Interviewer: What surface of the target does the binder cover?

Designer: The target is a nuclear transport factor 2 family protein from Lolliginicoccus, possibly a single domain of it. The binder, an antibody Fv, lies across loops and neighboring strands and helices, where acidic side chains mix with small nonpolar patches. All structures and outcomes here are computed predictions, untested by experiment.

Interviewer: The target sequence is MDTSRSANRLPELRGTGVPAVAGDDAIAVVRAFLAALERGDVEAASRGLHPEVELRIVPFRPIEGIAPVLRQLRKAASLISSMDITIHSIAANGETVLTERTHRIALLGSIELEFWMCGTFELADGSIAVWRDRFDLAEMTASMIRGVGTALSRLQIEQSPRR

The starting antibody is VH: QVQLVQSGSELKKPGASVKVSCKASEYTFDDYLMNWVKQAPGQGFEWMGWIFPGQGKLTYAQGFTGRFVFSLDTSVSTAYLQISSLKAEDTATYYCANSSKNRIIYWGQGTTVTVSS VL: DVVMTQTPPSLPVNPGEPASISCRSSQSPLHSRSRTYHHWYLQKPGQSPQLLIYKVSNRASGVPDRFSGSGSGTDFTLKISWVEAEDVGVYFCSQSRNGRSTFGGGTKLEIK

Predicted structure:
């Protein structure tokens, strides 16, 4: 039996009072948001955020509301020279999206950081209403030390008078 | 002090349109959601949806997705509710109300729209 | 949609006596981080609503400490430890998870 006709009968997804965004659609929203962050496009990232968005970096207090969240994103964009996001795993349960990611950033053009994290995104009205990331502060500190160390090694190779 | 001042009450015939205004002052208009809430005579509150000045995003509650239109004029910090093709069931007091941190905080004084022959 | 069911719909009380209003939501207003977006409003006769209690138990500015809110899961309660004449009006519970508000049907508090 031909299954193409069955696929054309998906429920129409509208804003209020309709079934939640399907899992593949929720994953697509989160992927687009992370891609915008990766390229430093704060305006594109903002279009994926709910006006009542909540950003939490565990264990710190959440930042509530899109205006303060965007202020934090703009501040970060001014300090980060480049970012690469590798998504190791991504899965949805209804409007909840779980991710395992590694971020590689260059601070101030020279300090390279790499840190692993798990993040939860909850969607409402087709936009990200909860953005909660968790990473190990000890691992982040170690990555910072290694990033500085690597930068210093490159300077030593270039500047050091090795006989 | 936050103030939400709504336009005056209106008497309309069925099939007409009405546009209720809500002028905001004493806060950053672009940082808060503006909600619209209906209270039919002798009834409780029915949330109609919100509009967000900061992004121009909006959402309508179920039942308010047709004849009801939210809009903004950010140059004068004013939100609007337009109801077209008025029916007798639209007779109610309509409130604007701002919200932040997932709660409604301040309400306008209400605008009563009466739809009668 | 989250449905809020309030009881009782009418509450006649003698001045000085305690009062209690119950609100049940069809879905928990609890966020995954233990924040609960449940609120209470008072609409005094001829006035627009005013925020009374937010996020279950926090009194809004200017609200007397004889008002208290409590609850968890889907069940929430507003208590007035003693009723005064100025407390007359209609009390509404509300939930507002993800910015989408729904309201209870109201409880009319009256002096006997």
């Amino acid at each position: 039996m031909d299954t193409s006709r069955s696929a054309n009968r998906l429920p129409e997804l509208r804003g209020t009072g309709v079934p939640a965004v399907a899992g593949d659609d929720a994953i697509a929203v989160v992927r687009a948001f992370l891609a915008a962050l990766e390229r430093g496009d704060v305006e594109a990232a903002s279009r994926g955020l709910h006006p009542e968005v909540e950003l939490r970096i565990v264990p710190f207090r959440p930042i509530e509301g899109i205006a303060p969240v965007l202020r934090q994103l703009r501040k970060a964009a001014s300090l980060i020279s480049s970012m690469d996001i590798t998504i190791h795993s991504i899965a949805a349960n209804g409007e909840t999206v779980l991710t395992e990611r590694t971020h590689r950033i260059a601070l101030l053009g020279s300090i390279e950081l790499e840190f692993w994290m798990c993040g939860t995104f909850e969607l409402a009205d087709g936009s990200i209403a909860v953005w909660r990331d968790r990473f190990d502060l000890a691992e982040m500190t170690a990555s910072m030390i290694r990033g500085v160390g690597t930068a210093l090694s490159r300077l030593q190779i270039e500047q050091s008078p090795r006989r | 002090q936050v103030q939400l001042v709504q336009s005056g009450s209106e008497l309309k015939k069925p099939g007409a349109s009405v546009k209720v205004s809500c002028k905001a002052s004493e806060y950053t208009f672009d940082d808060y959601l503006m909600n619209w809430v209906k209270q039919a005579p002798g009834q409780g509150f029915e949330w109609m949806g919100w509009i967000f000045p900061g992004q121009g995003k909006l959402t309508y509650a179920q039942g308010f997705t047709g004849r009801f239109v939210f809009s903004l004029d950010t140059s004068v910090s004013t939100a609007y509710l337009q109801i077209s093709s008025l029916k007798a069931e639209d007779t109610a007091t309509y409130y604007c109300a701002n919200s932040s941190k997932n709660r409604i905080i301040y309400w306008g004084q209400g605008t009563t729209v009466t739809v009668s022959s | 949609d989250v449905v809020m069911t309030q009881t009782p719909p009418s509450l006649p009380v003698n001045p000085g006596e305690p009062a209690s209003i119950s609100c049940r939501s069809s879905q928990s207003p609890l966020h995954s981080r233990s924040r609960t977006y449940h609120h209470w409003y008072l609409q005094k006769p001829g006035q627009s609503p005013q925020l009374l209690i937010y996020k279950v138990s926090n009194r809004a500015s200017g609200v007397p400490d004889r008002f208290s809110g409590s609850g968890s899961g889907t069940d929430f309660t507003l208590k007035i430890s003693w009723v005064e004449a100025e407390d007359v009006g209609v009390y509404f519970c509300s939930q507002s998870r993800n910015g989408r508000s729904t309201f209870g049907g109201g409880t009319k508090l009256e002096i006997k």

How do we tell their residues apart?

Designer: HC and LC mark the antibody's heavy and light chains, each numbered sequentially, and unmarked residues are the target's. Every round edits the baseline, the best design so far.

Interviewer: We begin with LC N98L, in CDR-L3, where the asparagine rests against Ala124. What happens?

Designer: The modelled interaction is essentially unchanged, so the baseline stays. Leucine also rests on Ala124, and HC Leu58 picks up Leu13. Apparently the amide is dispensable here.

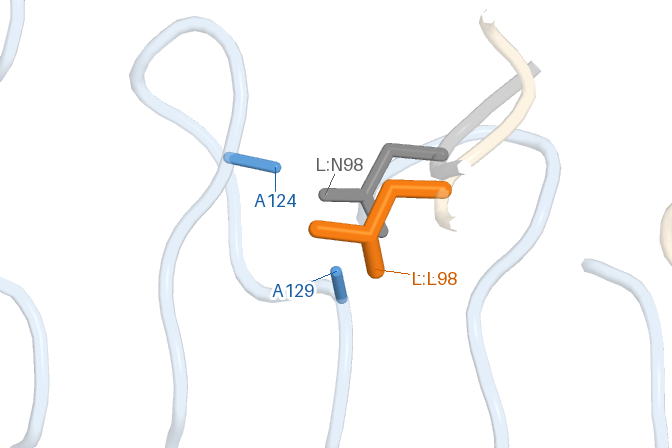
LC N98L near Ala124 and Ala129, with the old side chain gray, the new one orange and target residues blue. Each close-up shows one of several predicted models, with close polar atoms joined by dashes; the text follows the consensus of the predictions, so the two can differ.

Interviewer: HC Lys57, in CDR-H2, hydrogen-bonds to Ser127 and the backbone of Arg47 and Leu49. What about HC K57Y?

Designer: That is computed to be highly unfavorable and is dropped. No reliable binding arrangement emerges. Lysine's ammonium group can donate to several oxygens at once, which a bulky tyrosine with one hydroxyl probably cannot imitate.

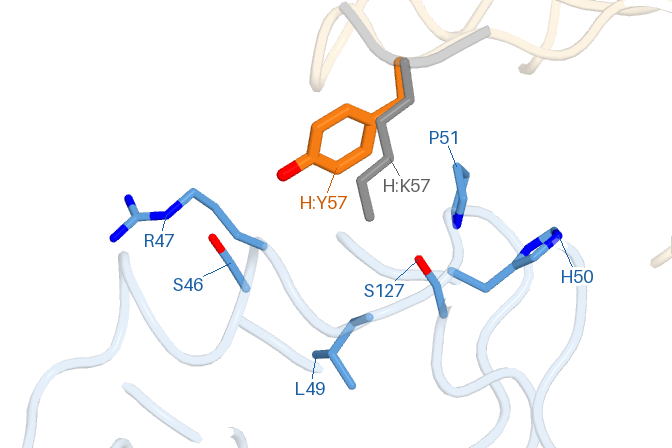
HC K57Y laid onto the earlier pose, near Arg47, Leu49 and Ser127.

Interviewer: Next is LC R35L + LC R100L. These arginines, in CDR-L1 and CDR-L3, form salt bridges with Glu64 and Asp125, respectively.

Designer: The modelled interaction gets far weaker, and both arginines stay. The antibody has no convincing placement. Leucine cannot pair with a carboxylate, a plausible cause, but either edit could be responsible.

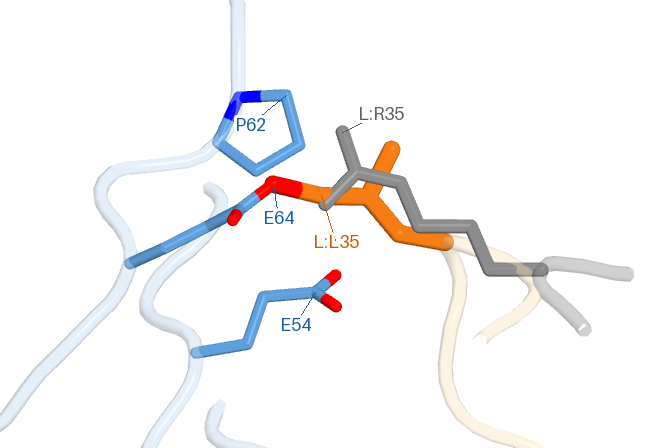
LC R35L near Glu54, Pro62 and Glu64.

Interviewer: In CDR-H3, HC Lys101 lies against Glu64. How does HC K101E fare?

Designer: It is computed to be favorable and becomes the baseline. The glutamate still lies against Glu64, putting like charges close together, so its contacts don't explain the gain.

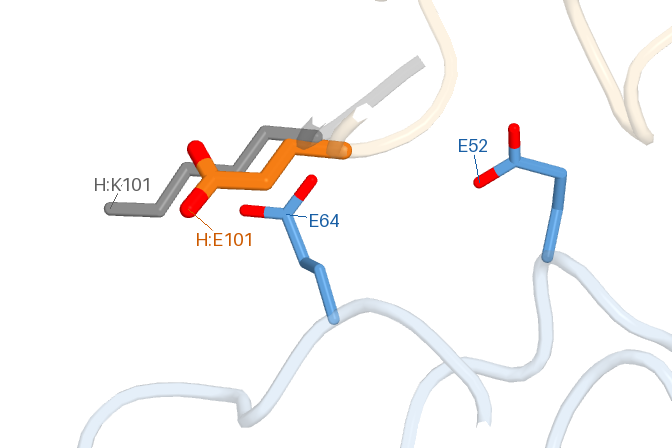
HC K101E near Glu52 and Glu64.

Interviewer: Now LC R35K + LC Y37L, both in CDR-L1. The arginine pairs with Glu64, touches Pro62 and sits near Arg61, while the tyrosine hydrogen-bonds to Glu54 and Glu64.

Designer: The modelled interaction weakens, and neither is kept. Lysine bridges both glutamates, but leucine finds no lasting partner. The antibody shifts, LC His31 leaves Glu54 and Val130, and LC Arg97 loses Glu122. Removing the tyrosine's hydroxyl may matter, though that isn't isolated.

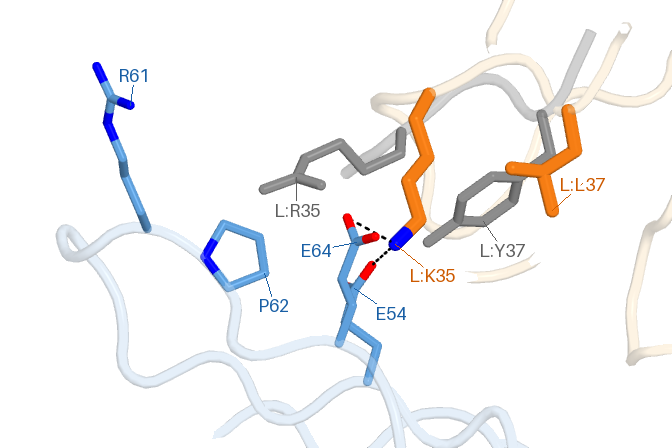
LC R35K + LC Y37L near Glu54, Arg61, Pro62 and Glu64.

Interviewer: HC Gln55, in CDR-H2, hydrogen-bonds to the backbone of Ser46. What does HC Q55T do?

Designer: It is computed to be strongly unfavorable, so glutamine remains. Threonine only grazes Ser46, and the binder moves. A short side chain that branches near the backbone may fit this loop poorly.

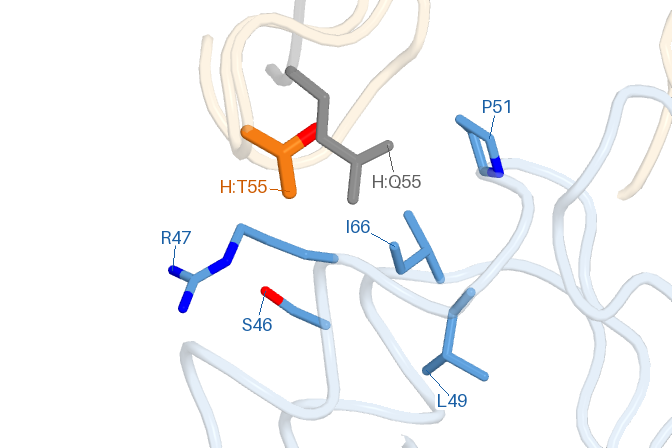
HC Q55T near Ser46, Arg47 and Leu49.

Interviewer: And LC S34T + LC N98I? The CDR-L1 serine hydrogen-bonds to Glu54, and the asparagine sits on Ala124.

Designer: The baseline holds, because the modelled interaction gets weaker. Isoleucine touches His50 and Ala124, but threonine merely brushes Arg56. LC His31 and LC Tyr37 also lose Glu54, and HC Glu101 no longer rests on Glu64. The disruption around Glu54 is a likely cause, though both edits remain suspects.

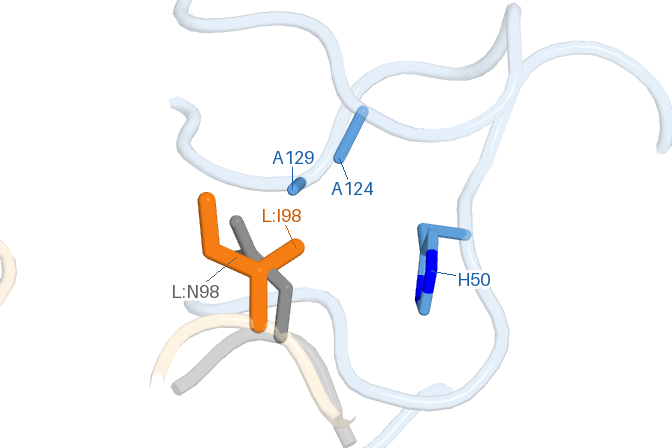
LC N98I near His50, Ala124 and Ala129.

Interviewer: HC F52P + HC T59V changes CDR-H2, where the phenylalanine covers Pro51 and Ile66 and the threonine just reaches Asp125.

Designer: This pair is computed to be very unfavorable and is discarded. The complex has no dependable arrangement. Proline removes an aromatic ring from a nonpolar patch and constrains the backbone, which may be the problem, although valine's share is unknown.

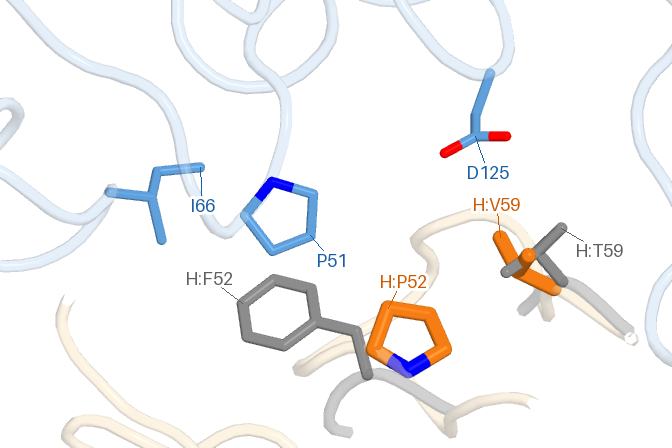
HC F52P + HC T59V laid onto the earlier pose, near Pro51, Ile66 and Asp125.

Interviewer: What about HC D31W + LC K55S? The CDR-H1 aspartate touches Ala67, and the CDR-L2 lysine forms a salt bridge with Glu64.

Designer: The modelled interaction gets much weaker, leaving the baseline in place. Tryptophan keeps Ala67, but serine has no stable contact. As the binder shifts, HC Glu101 slips off Glu64, LC Arg35 off Pro62 and LC Tyr37 off Glu54. The missing charge pair could explain this, as could tryptophan's bulk.

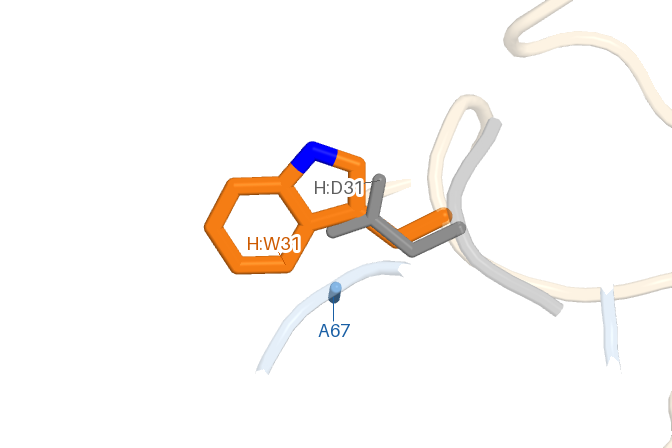
HC D31W beside Ala67.

Interviewer: Then comes HC E101Y + LC H31D. The glutamate lies against Glu64, and the CDR-L1 histidine against Glu54 and Val130.

Designer: These are computed to be sharply unfavorable together, and neither carries forward. No trustworthy placement is found. Aspartate near Glu54 may be repelled, or tyrosine may crowd CDR-H3.

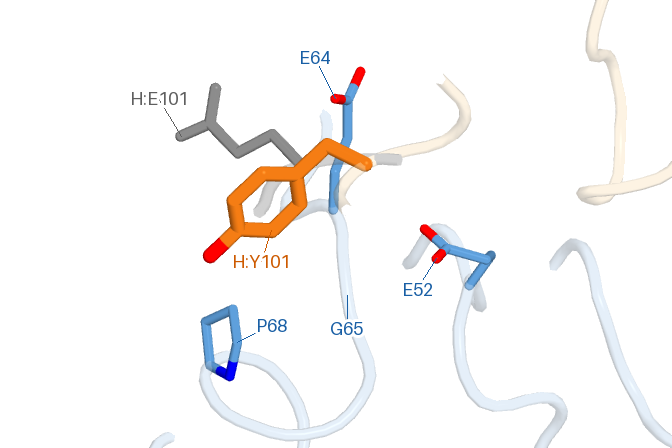
HC E101Y near Glu52, Glu64, Gly65 and Pro68.

Interviewer: How about LC R33G + LC N98V? The CDR-L1 arginine hardly reaches Arg56, and the asparagine is still on Ala124.

Designer: The modelled interaction stays about level, as does the baseline. Glycine makes no persistent contact, valine keeps Ala124, and LC His31 loses Glu54. Trading a marginal contact and preserving a nonpolar one seems to cost little.

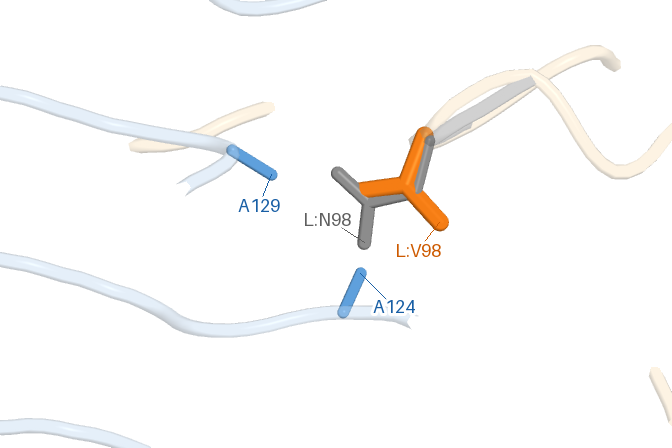
LC N98V near Ala124 and Ala129.

Interviewer: HC F52P + LC S34K replaces the ring on Pro51 and Ile66 and the serine bonded to Glu54. The result?

Designer: A far weaker modelled interaction, so both are rejected. Again the binder cannot be placed with confidence. Both variants with this proline fare badly, which casts suspicion on it, but lysine might also be too long for the serine's spot.

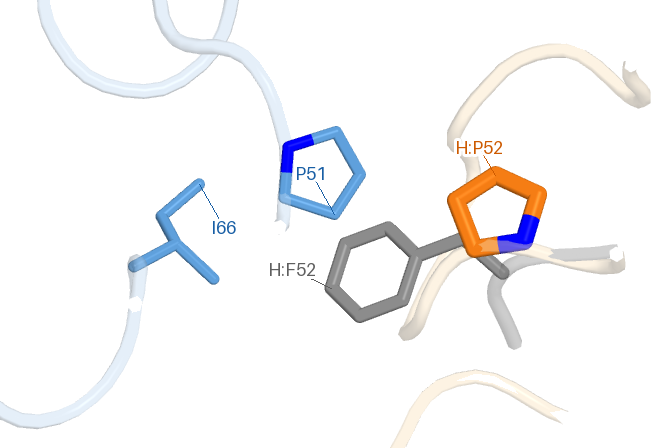
HC F52P laid onto the earlier pose, near Pro51 and Ile66.

Interviewer: Consider HC G54R + HC S100R. The CDR-H2 glycine has no regular partner, and the CDR-H3 serine skims Glu52.

Designer: The combination is computed to be favorable and joins the baseline. HC Arg54 lightly touches Ile66, Ala67 and Leu70, while HC Arg100 only skims Glu52. The binder shifts and HC Glu101 gains a backbone hydrogen bond to Glu52, while HC Asp31 loses Ala67, LC Tyr37 loses Glu54 and LC Arg97 loses Glu122. The new seating or extra positive charge near an acidic surface may help, but neither edit can be credited alone.

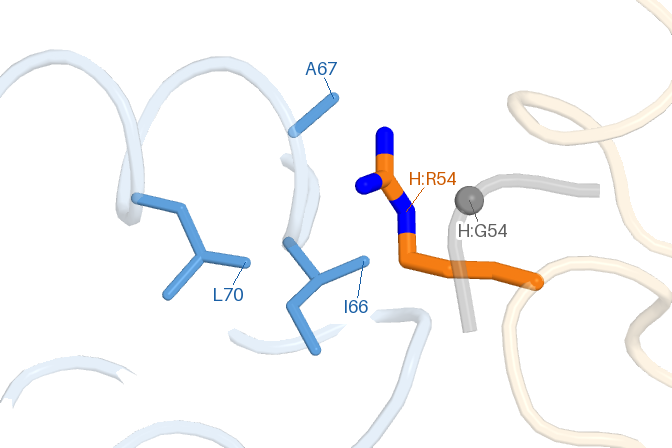
HC G54R near Ile66, Ala67 and Leu70.

Interviewer: In CDR-L1, LC Ser32 now hydrogen-bonds to Glu54 and touches Val130, and LC Arg35 pairs with Glu64. What does LC S32R + LC R35Y give?

Designer: The modelled interaction gets stronger, and both are adopted. The new arginine forms a salt bridge with Glu122, and tyrosine lies against Pro62 and Glu64. Plausibly the long side chain recovers an abandoned acidic partner while the ring suits the proline, though their contributions aren't separated.

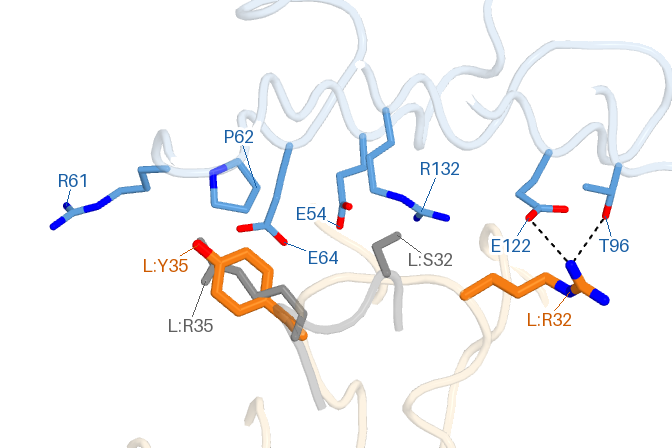
LC S32R + LC R35Y near Glu54, Pro62, Glu64 and Glu122.

Interviewer: HC Gln55 still bonds to the backbone of Ser46. What happens with HC Q55D?

Designer: It is computed to be roughly neutral, so glutamine stays. Aspartate holds no steady contact, suggesting that this baseline can spare the hydrogen bond. Threonine's earlier penalty may therefore reflect its shape or the different baseline.

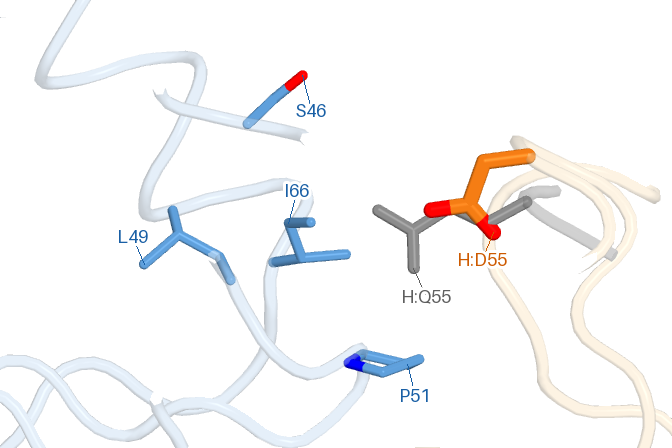
HC Q55D near Ser46, Leu49, Pro51 and Ile66.

Interviewer: Which design is best overall?

Designer: The one carrying HC G54R + HC S100R + HC K101E + LC S32R + LC R35Y. Its modelled interaction is far stronger than the starting design's, and its interface is predicted with confidence.

Its sequence is VH: QVQLVQSGSELKKPGASVKVSCKASEYTFDDYLMNWVKQAPGQGFEWMGWIFPRQGKLTYAQGFTGRFVFSLDTSVSTAYLQISSLKAEDTATYYCANSRENRIIYWGQGTTVTVSS VL: DVVMTQTPPSLPVNPGEPASISCRSSQSPLHRRSYTYHHWYLQKPGQSPQLLIYKVSNRASGVPDRFSGSGSGTDFTLKISWVEAEDVGVYFCSQSRNGRSTFGGGTKLEIK

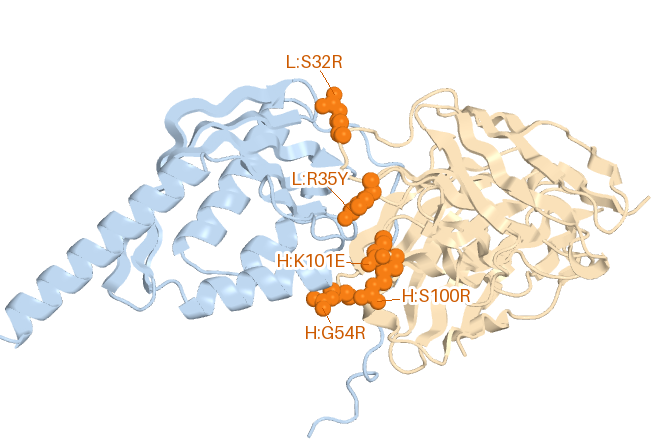
The final complex, with the target pale blue, the binder pale orange and side chains that differ from the start as orange spheres.

Interviewer: So what does this target want from a binder?

Designer: The predictions favor nonpolar cover over His50, Pro51 and Ile66, supplied by HC Leu33, HC Trp50 and HC Phe52, with HC Lys57 donating hydrogen bonds to Ser127 and the backbone of Arg47 and Leu49. Around that, they favor positive partners for the acids: LC Lys55 for Glu64, LC Arg100 for Asp125 and LC Arg32 for Glu122. Hydroxyls suit LC Ser34 at Glu54 and LC Tyr37 at Glu64, and a ring at LC position 35 suits Pro62. Charge matching has limits, since glutamate is preferred to lysine at HC position 101, beside Glu64. LC position 98 accepts some nonpolar replacements.

The predictions argue against tyrosine at HC position 57 and threonine at HC position 55. On evidence from paired edits only, they also discourage proline at HC position 52 and stripping the light chain's charged or hydroxyl-bearing contacts without supplying new ones.